# Reading an antibody interface with a C40 family peptidase

The target is a C40 family peptidase from Arthrobacter sp. UM1, or possibly one domain of it: TKGGMDCSGFTRWVYSKAYGRDVLGATTAAQQSRSGKLTSAPQAGDLVLYSKGSAGTAYHVAIYLGNGRIAHEPKPGMRMTYGTLPSPKYSTAHVYYVHVQ

The starting binder is an antibody Fv: VH: EVQLQQSGPELVKPGASVKMSCKASGYNFTDYFINWVKQSHGKSLEWIGRIFPAIDLIFYNQKFKGKATLTVDKSSRTAHMELRSLTSADSALYFCVRGSDGLPSALAYWGQGTTVTVSS VL: DILLTQSPAILSVSPGERVSFSCRASQSISTYLHWYQQRTNGSPRLVIKYASTLESGIPSRFSGSGSGTDFTLSINSVESEDIADYYCQQNAIRPYTFGGGTKLEIK

Backbone model:
């Protein structure tokens, strides 16, 4: 990864590598929430969205790794960080999962 | 120079597991997927899956889910593949492969392969 | 899964002849088709990427063409070092798949 990316920049970079093209295309977590279909049964590679409201108003996004684990870059200048679900840092957020097609 | 050095041949009994390694050098290990490819008896090539070392994100060919497990050790720049519950059908040559630059990446940098022979 | 059908199974030609390898996909894969050479006891070697782009270090006698479902690899003047199996591979749709291969023989 390259330092200096925010949360949606990180997911965009990972998906660009995974799909061979910029399928997310979006620069915000809210925009990325619309990149696929909501699922209640997330799989490795799915987006994890944190919102105080609906998925479409998400303020943070991570990548699900399976087994209750996530990867994300929370802010520019921070390194990639592993986390868990549930996410103590985002404990007041609603959590949504999007399967990108 | 990108290089992938694979572990040596394995002779194993049916029902056992084997774990092979792929040591990478000459590039930033965490920035590229490592793919694994099976070649049966010098013919059919089958894509097993790939792992993105930066975050341990793994994609499997559904055919190999449950058979193959992909992992990486970032500190040693080494990818591993474990095959479980071996049968004679698993006897093959196994390659690790790093993709080219460009999107989607072609399979540009191949290891020398690890031969697995499953015999009773 | 995307089926890639290579034909013929064996090409037998004289040195200096032009040869063409065929790869057909069961559905459109745009230009996401790549060609590999594998010499006896060797690892596959990328020759052509994205249907028509010559990989660095590959002799210019190799070329590729096609899009959609029909793809061709050509060698315009075959040399003895070209004796190998040739495979096509697609990465448009997961799982990625390979053709069954075409063996090139020199008479």
């Amino acid at each position: 990864t390259k330092g200096g990316m925010d949360c949606s920049g990180f997911t965009r970079w990972v998906y660009s590598k995974a799909y061979g093209r910029d399928v997310l295309g979006a620069t915000t977590a809210a925009q990325q929430s619309r990149s696929g279909k909501l699922t209640s049964a997330p799989q490795a590679g799915d987006l994890v969205l944190y919102s105080k409201g609906s998925a479409g108003t998400a303020y943070h996004v991570a990548i699900y790794l399976g087994n209750g684990r996530i990867a994300h870059e929370p802010k520019p200048g921070m390194r990639m960080t592993y986390g868990t679900l549930p996410s103590p840092k985002y404990s007041t957020a609603h959590v949504y999962y999007v399967h990108v097609q | 120079e990108v290089q992938l050095q694979q572990s040596g041949p394995e002779l194993v009994k049916p029902g056992a597991s084997v774990k092979m390694s792929c040591k990478a050098s000459g590039y930033n290990f965490t920035d590229y997927f490592i793919n694994w490819v099976k070649q049966s008896h010098g013919k059919s090539l089958e894509w097993i899956g790939r792992i993105f070392p930066a975050i341990d994100l793994i994609f499997y060919n559904q055919k190999f889910k449950g058979k193959a497990t992909l992992t990486v050790d970032k500190s040693s720049r080494t990818a591993h593949m474990e095959l479980r519950s071996l049968t004679s059908a698993d006897s093959a040559l196994y390659f690790c492969v790093r993709g080219s630059d460009g999107l989607p990446s072609a399979l540009a940098y191949w290891g020398q392969g690890t031969t697995v022979t499953v015999s009773s | 899964d995307i089926l890639l059908t290579q034909s013929p199974a064996i090409l037998s030609v004289s040195p200096g002849e032009r040869v063409s390898f065929s790869c057909r996909a069961s559905q459109s894969i745009s230009t996401y088709l790549h060609w590999y050479q594998q010499r006896t006891n060797g690892s596959p070697r990328l020759v052509i990427k994205y249907a028509s782009t010559l990989e660095s270090g590959i002799p210019s006698r190799f070329s590729g063409s096609g899009s959609g479902t029909d793809f061709t690899l050509s060698i315009n003047s075959v040399e003895s070092e070209d004796i190998a199996d040739y495979y096509c591979q697609q990465n448009a749709i997961r799982p990625y798949t390979f053709g069954g291969g075409t063996k090139l023989e020199i008479k």

The site centers on a target helix that carries Phe10, Trp13, Val14, Lys17 and Ala18. Beside it, the strand residues Leu65 and Ala71 and the loop residue Met80 complete a hydrophobic patch. After Tyr19, the helix gives way to a loop holding Gly20 and Arg21. The starting antibody engages this surface mainly through VH.

Nothing here is measured in a laboratory: the structures and the effects on binding all come from computation. Residues are numbered sequentially along each chain, not by an antibody scheme, and binder residues are marked VH or VL. Each trial is compared with the baseline, the best design so far.

## The helix face and its surroundings

Trial 1 makes VH F33Y, which is predicted to be severely damaging. VH Phe33, in CDR-H1, rests against target Lys17 and Ala18, and with tyrosine there the model finds no reliable binding arrangement. The only addition is a hydroxyl, so the ring tip may lack either room or a hydrogen-bond partner.

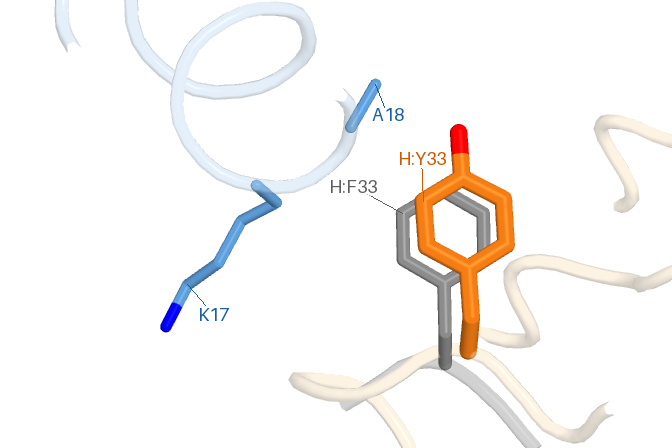
VH F33Y beside target Lys17 and Ala18, with the old side chain gray, the new one orange and target residues blue. These views use one predicted model apiece and draw its polar contacts as dashes; only those that persist from model to model count as bonds in the text.

In trial 2, VH I55W + VL R94F is predicted to be highly damaging. VH Ile55, in CDR-H2, nestles among target Phe10, Val14, Leu65, Ala71 and Met80, whereas VL Arg94, in CDR-L3, only grazes target Tyr19. The variant cannot be placed with confidence. Tryptophan may be too bulky for the patch, although the two replacements are not separated.

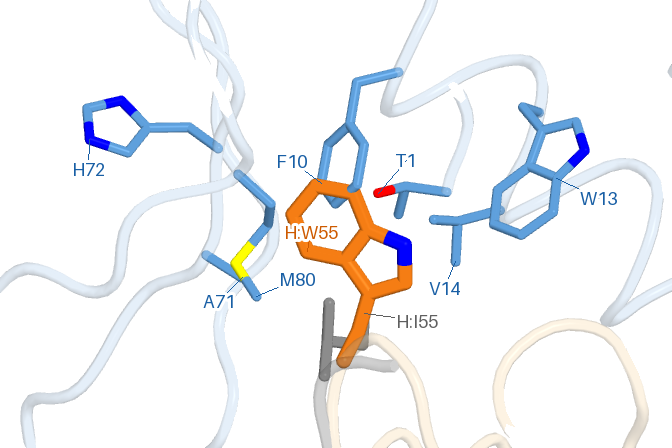
VH I55W, laid onto the earlier design's pose, near target Phe10, Trp13, Val14, Ala71 and Met80.

VH T30L + P104S, trial 3, is predicted to be tolerated, with essentially no change, and is not kept. VH position 30 gives up a faint contact with target Thr1, while VH position 104 still brushes target Gly20 but no longer Tyr19. New VL contacts appear with target Ala18, Tyr19 and Arg21, yet bring no net benefit. Both replaced residues are peripheral, which may explain their latitude.

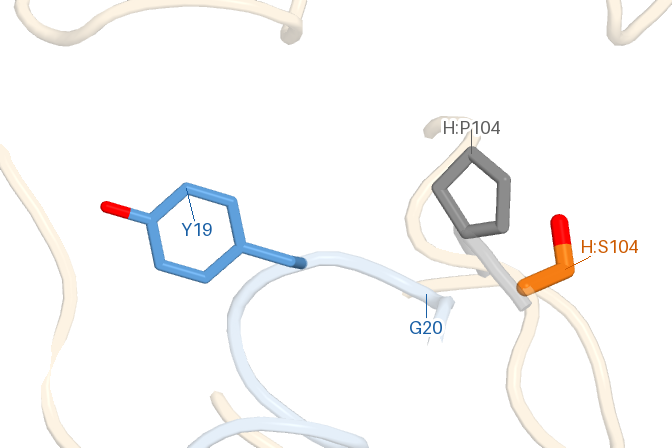
VH P104S beside target Tyr19 and Gly20.

Trial 4 introduces VH F52P + A54I and is predicted to be very damaging. In the baseline, VH Phe52 lies against target Trp13 and Lys17, and the backbone of VH Ala54 hydrogen-bonds to target Tyr82. No dependable complex emerges afterward. Proline removes an aromatic surface and restricts the backbone, and isoleucine adds bulk, so either could upset CDR-H2.

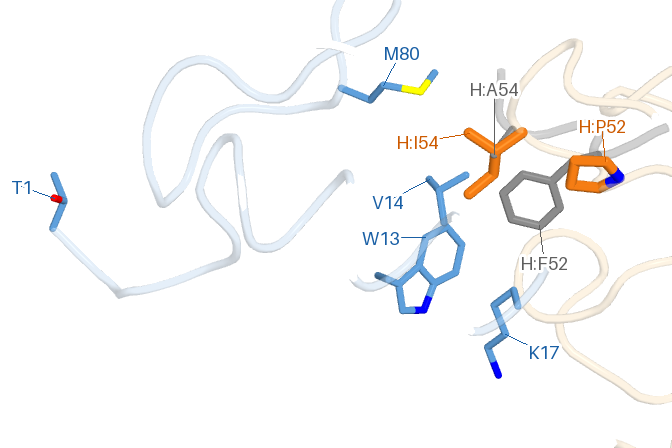
VH F52P + A54I near target Trp13, Val14, Lys17 and Met80.

For trial 5, VH I55Y + L103S, the prediction is strongly damaging. VH Ile55 normally occupies the hydrophobic patch, and VH Leu103, in CDR-H3, covers target Gly20. The variant's position on the target is uncertain. Both replacements bring a hydroxyl to a nonpolar contact, and tyrosine also changes its shape, so either or both may be responsible.

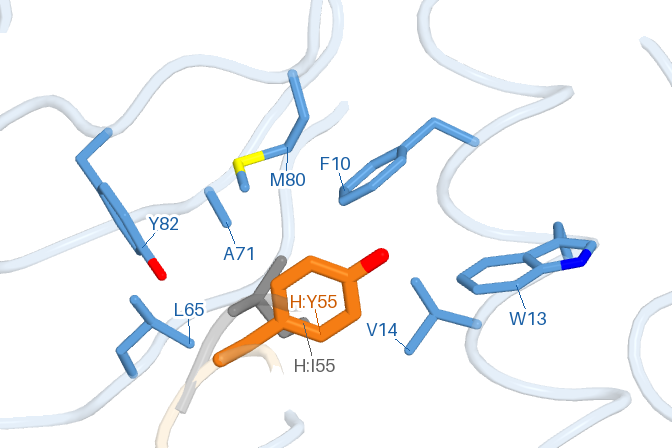
VH I55Y among target Phe10, Val14, Leu65, Ala71, Met80 and Tyr82.

Trial 6 pairs VH L57G + F59Y in CDR-H2, a combination predicted to be severely damaging. VH Leu57 lightly touches target Val14, Ala44, Gly45, Tyr64 and Leu65, and VH Phe59 sits on target Ala18. The model offers no trustworthy new contacts to inspect. Glycine may loosen the loop and leave a gap, or the tyrosine hydroxyl may fit poorly.

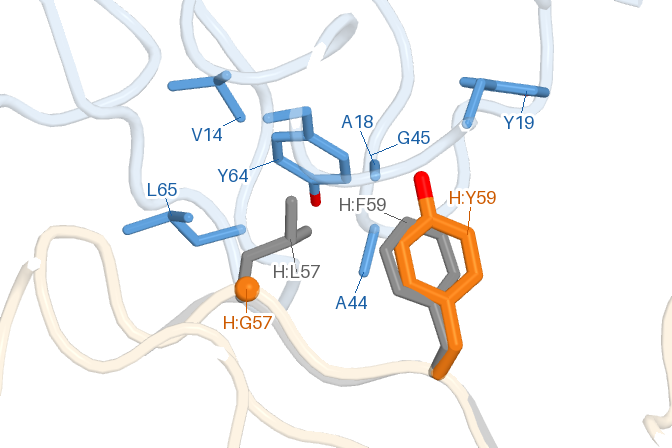
VH L57G + F59Y, laid onto the earlier design's pose, near target Val14, Ala18, Ala44, Gly45 and Leu65.

With VH F33L + F52I, trial 7 is predicted to be highly damaging. The two phenylalanines together cover target Trp13, Lys17 and Ala18, and without them no convincing pose is found. Both new residues are hydrophobic, which suggests that at least one position needs the size or flatness of a ring.

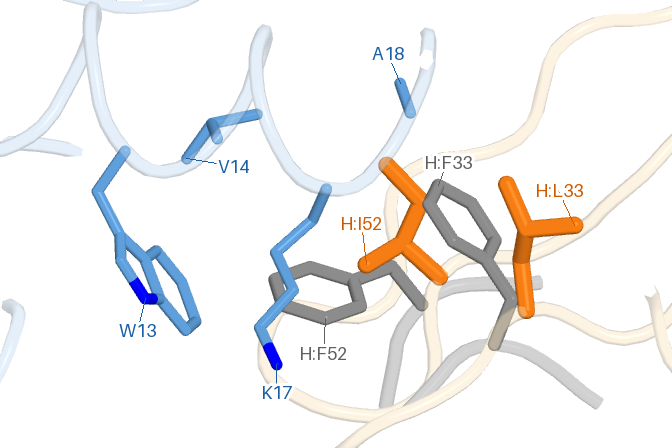
VH F33L + F52I beside target Trp13, Val14, Lys17 and Ala18.

Trial 8 makes VH D31G, which is predicted to be strongly advantageous and becomes the baseline. VH Asp31, in CDR-H1, skims target Thr1, Trp13 and Lys17, and glycine keeps the last two contacts. The larger changes lie in CDR-H2: VH Phe52 gains target Val14, VH Leu57 gains target Ile63, and VH Phe59 moves from target Ala18 to Gly45. The benefit therefore seems indirect, perhaps from letting the neighboring loop settle differently.

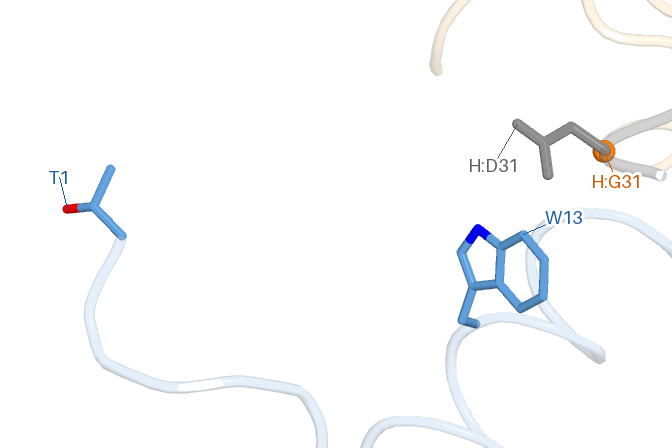
VH D31G near target Thr1 and Trp13.

VH I55L, trial 9, is predicted to be severely damaging. Isoleucine fills the patch around target Phe10, Val14 and Leu65, while leucine yields no reliable complex. These side chains have the same size and similar hydrophobicity but branch at different carbons. The patch thus appears to select for shape, a reading that also fits the tryptophan and tyrosine variants.

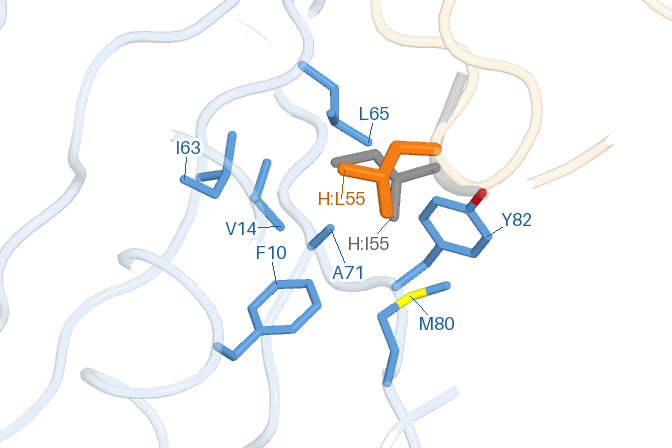
VH I55L among target Phe10, Val14, Ile63, Leu65, Ala71 and Met80.

## The end of the helix and the adjoining loop

Trial 10 combines VH G31D + G99L and is predicted to be advantageous, so both are carried forward. The restored VH Asp31 brushes target Trp13 and Lys17, as glycine does. In CDR-H3, VH Gly99 has no consistent target contact, whereas leucine reaches lightly to target Lys17, Ala18, Tyr19 and Gly20.

This design differs from the start only by VH G99L, so the gain over the start belongs to the leucine, which may fill space at the helix end. Whether restoring aspartate helps or costs anything alongside it is untested.

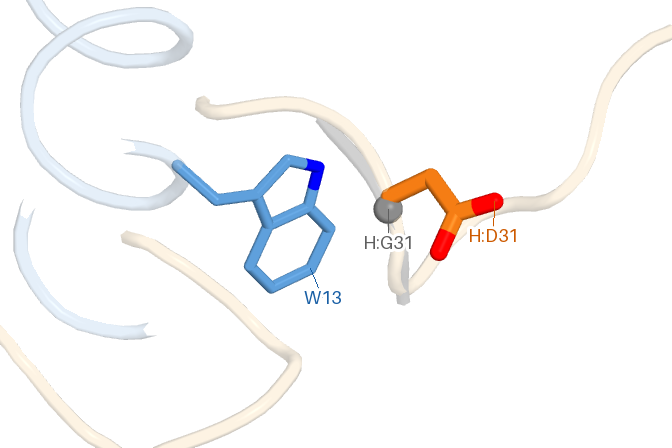
VH G31D beside target Trp13.

In trial 11, VH Y32H is predicted to be tolerated, with no clear difference, and the baseline stands. Tyrosine and histidine each make only glancing contact with target Lys17, so the interface probably depends little on which of these rings occupies this CDR-H1 position.

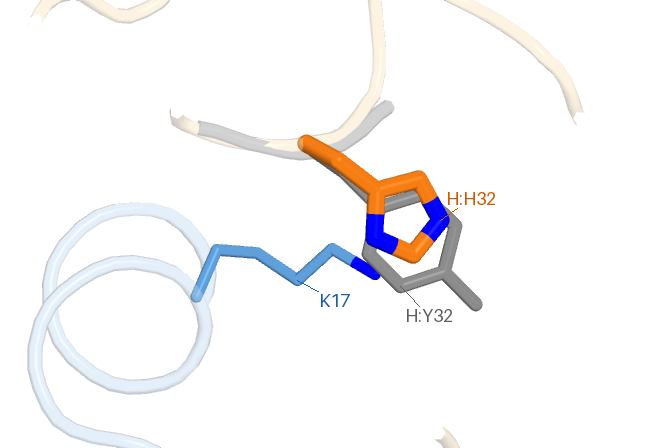
VH Y32H beside target Lys17.

Trial 12, VL Y32D + Y50L, is predicted to be damaging. These tyrosines, in CDR-L1 and CDR-L2, both lie against target Arg21, and VL Tyr50 also hydrogen-bonds to the backbone of target Tyr19 and Gly20. Aspartate keeps the Arg21 contact and adds a salt bridge. Leucine, however, loses the backbone bonds and scarcely reaches Arg21, and VL Asn91 loses its hydrogen bond to that arginine. A new charge pair apparently does not repay the lost packing and hydrogen bonds.

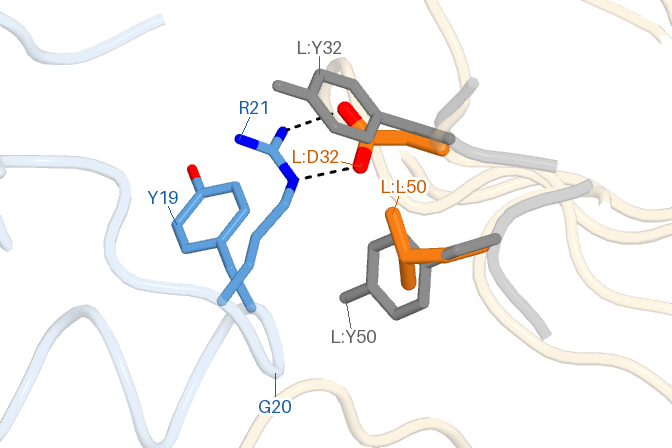
VL Y32D + Y50L around target Tyr19, Gly20 and Arg21.

The prediction for trial 13, VH L99P + VL I93G, is strongly damaging. Of the leucine's contacts at the helix end, proline retains only a light touch on target Lys17. In CDR-L3, VL Ile93 presses against target Gln101, which glycine hardly reaches. The backbone of VL Ala92 gains a hydrogen bond to target Arg21, but reduced packing at either site, or proline's constraint on CDR-H3, may outweigh it.

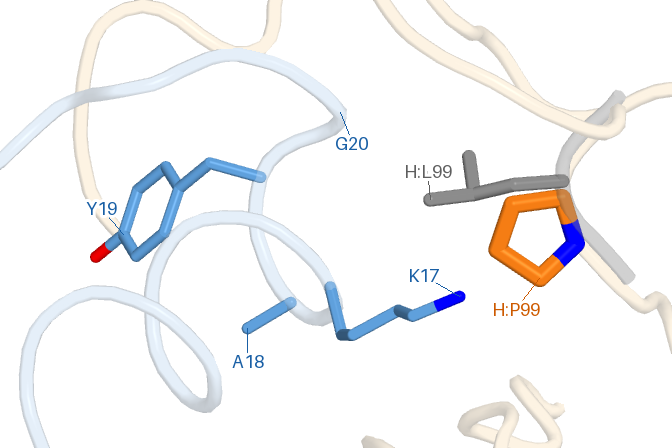
VH L99P near target Lys17, Ala18, Tyr19 and Gly20.

Trial 14 makes VL P95T + Y96W, which is predicted to be advantageous and becomes the baseline. VL position 95 has no stable target contact before or after, and tryptophan lies against target Tyr19 as tyrosine does. Elsewhere, VH Phe59 gains target Ala18, VH Leu103 gains target Ser16, and the VL Ala92 backbone bonds to target Arg21. Hydrogen bonds are also lost, from VL Tyr50 and Arg94 to target Tyr19 and from VL Asn91 to target Arg21. The larger ring or the freer backbone may reseat CDR-L3, but this mixed exchange does not clearly explain the gain.

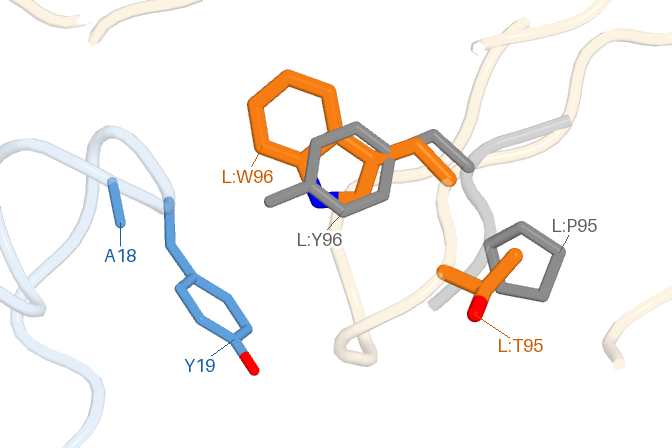
VL P95T + Y96W beside target Ala18 and Tyr19.

VH L99G + P104Y, trial 15, is predicted to be highly damaging. Glycine gives up the leucine's contacts with the helix end, and tyrosine merely grazes target Gly20, as proline does. VH Phe59 leaves target Tyr15, and VH Leu103 leaves target Gly20. VH Ser105 trades its backbone-to-backbone bond with target Gly20 for other hydrogen bonds to the backbone of target Tyr19 and Gly20. Losing the leucine is a plausible cause given trial 10, though the bulky tyrosine may contribute.

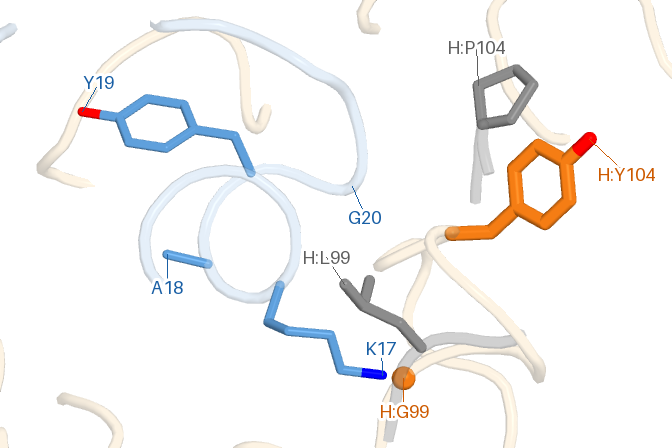
VH L99G + P104Y near target Lys17, Ala18, Tyr19 and Gly20.

## The whole interface

The best design is that of trial 14, carrying VH G99L + VL P95T + VL Y96W. It is predicted to be far better than the start, with a confidently modelled interface.

Its sequence is: VH: EVQLQQSGPELVKPGASVKMSCKASGYNFTDYFINWVKQSHGKSLEWIGRIFPAIDLIFYNQKFKGKATLTVDKSSRTAHMELRSLTSADSALYFCVRLSDGLPSALAYWGQGTTVTVSS VL: DILLTQSPAILSVSPGERVSFSCRASQSISTYLHWYQQRTNGSPRLVIKYASTLESGIPSRFSGSGSGTDFTLSINSVESEDIADYYCQQNAIRTWTFGGGTKLEIK

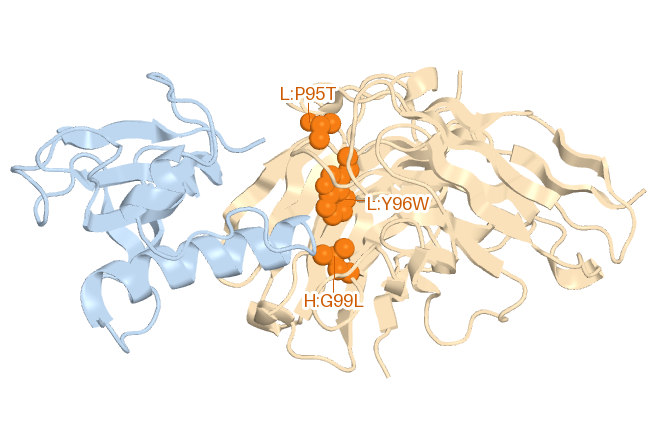
The final complex, with the target pale blue, the binder pale orange and side chains that differ from the start as orange spheres.

The predictions favor a closely fitted hydrophobic core. VH Ile55 occupies the patch around target Phe10, Val14 and Leu65, with VH Leu57 alongside. Phenylalanines at VH positions 33, 52 and 59 cover the helix, and VH Arg50 bonds to the backbone of target Ala18.

At the helix end, they favor leucine at VH position 99, accompanied by VH Leu103 and Ser105 at target Gly20. VL Tyr32 and Tyr50 supply aromatic surfaces for target Arg21. VL Thr95 and Trp96 are favored as a pair, with the ring on target Tyr19. In the final model, VL Arg94 also forms a salt bridge with target Asp46, though its contribution is never isolated.

The predictions argue against reshaping VH Ile55, even to leucine, or adding a hydroxyl to VH Phe33. Variants that strip rings from the helix face or from around target Arg21 also fare poorly. The room for variation appears at the rim, where VH positions 30, 32 and 104 each accept a replacement with little predicted effect.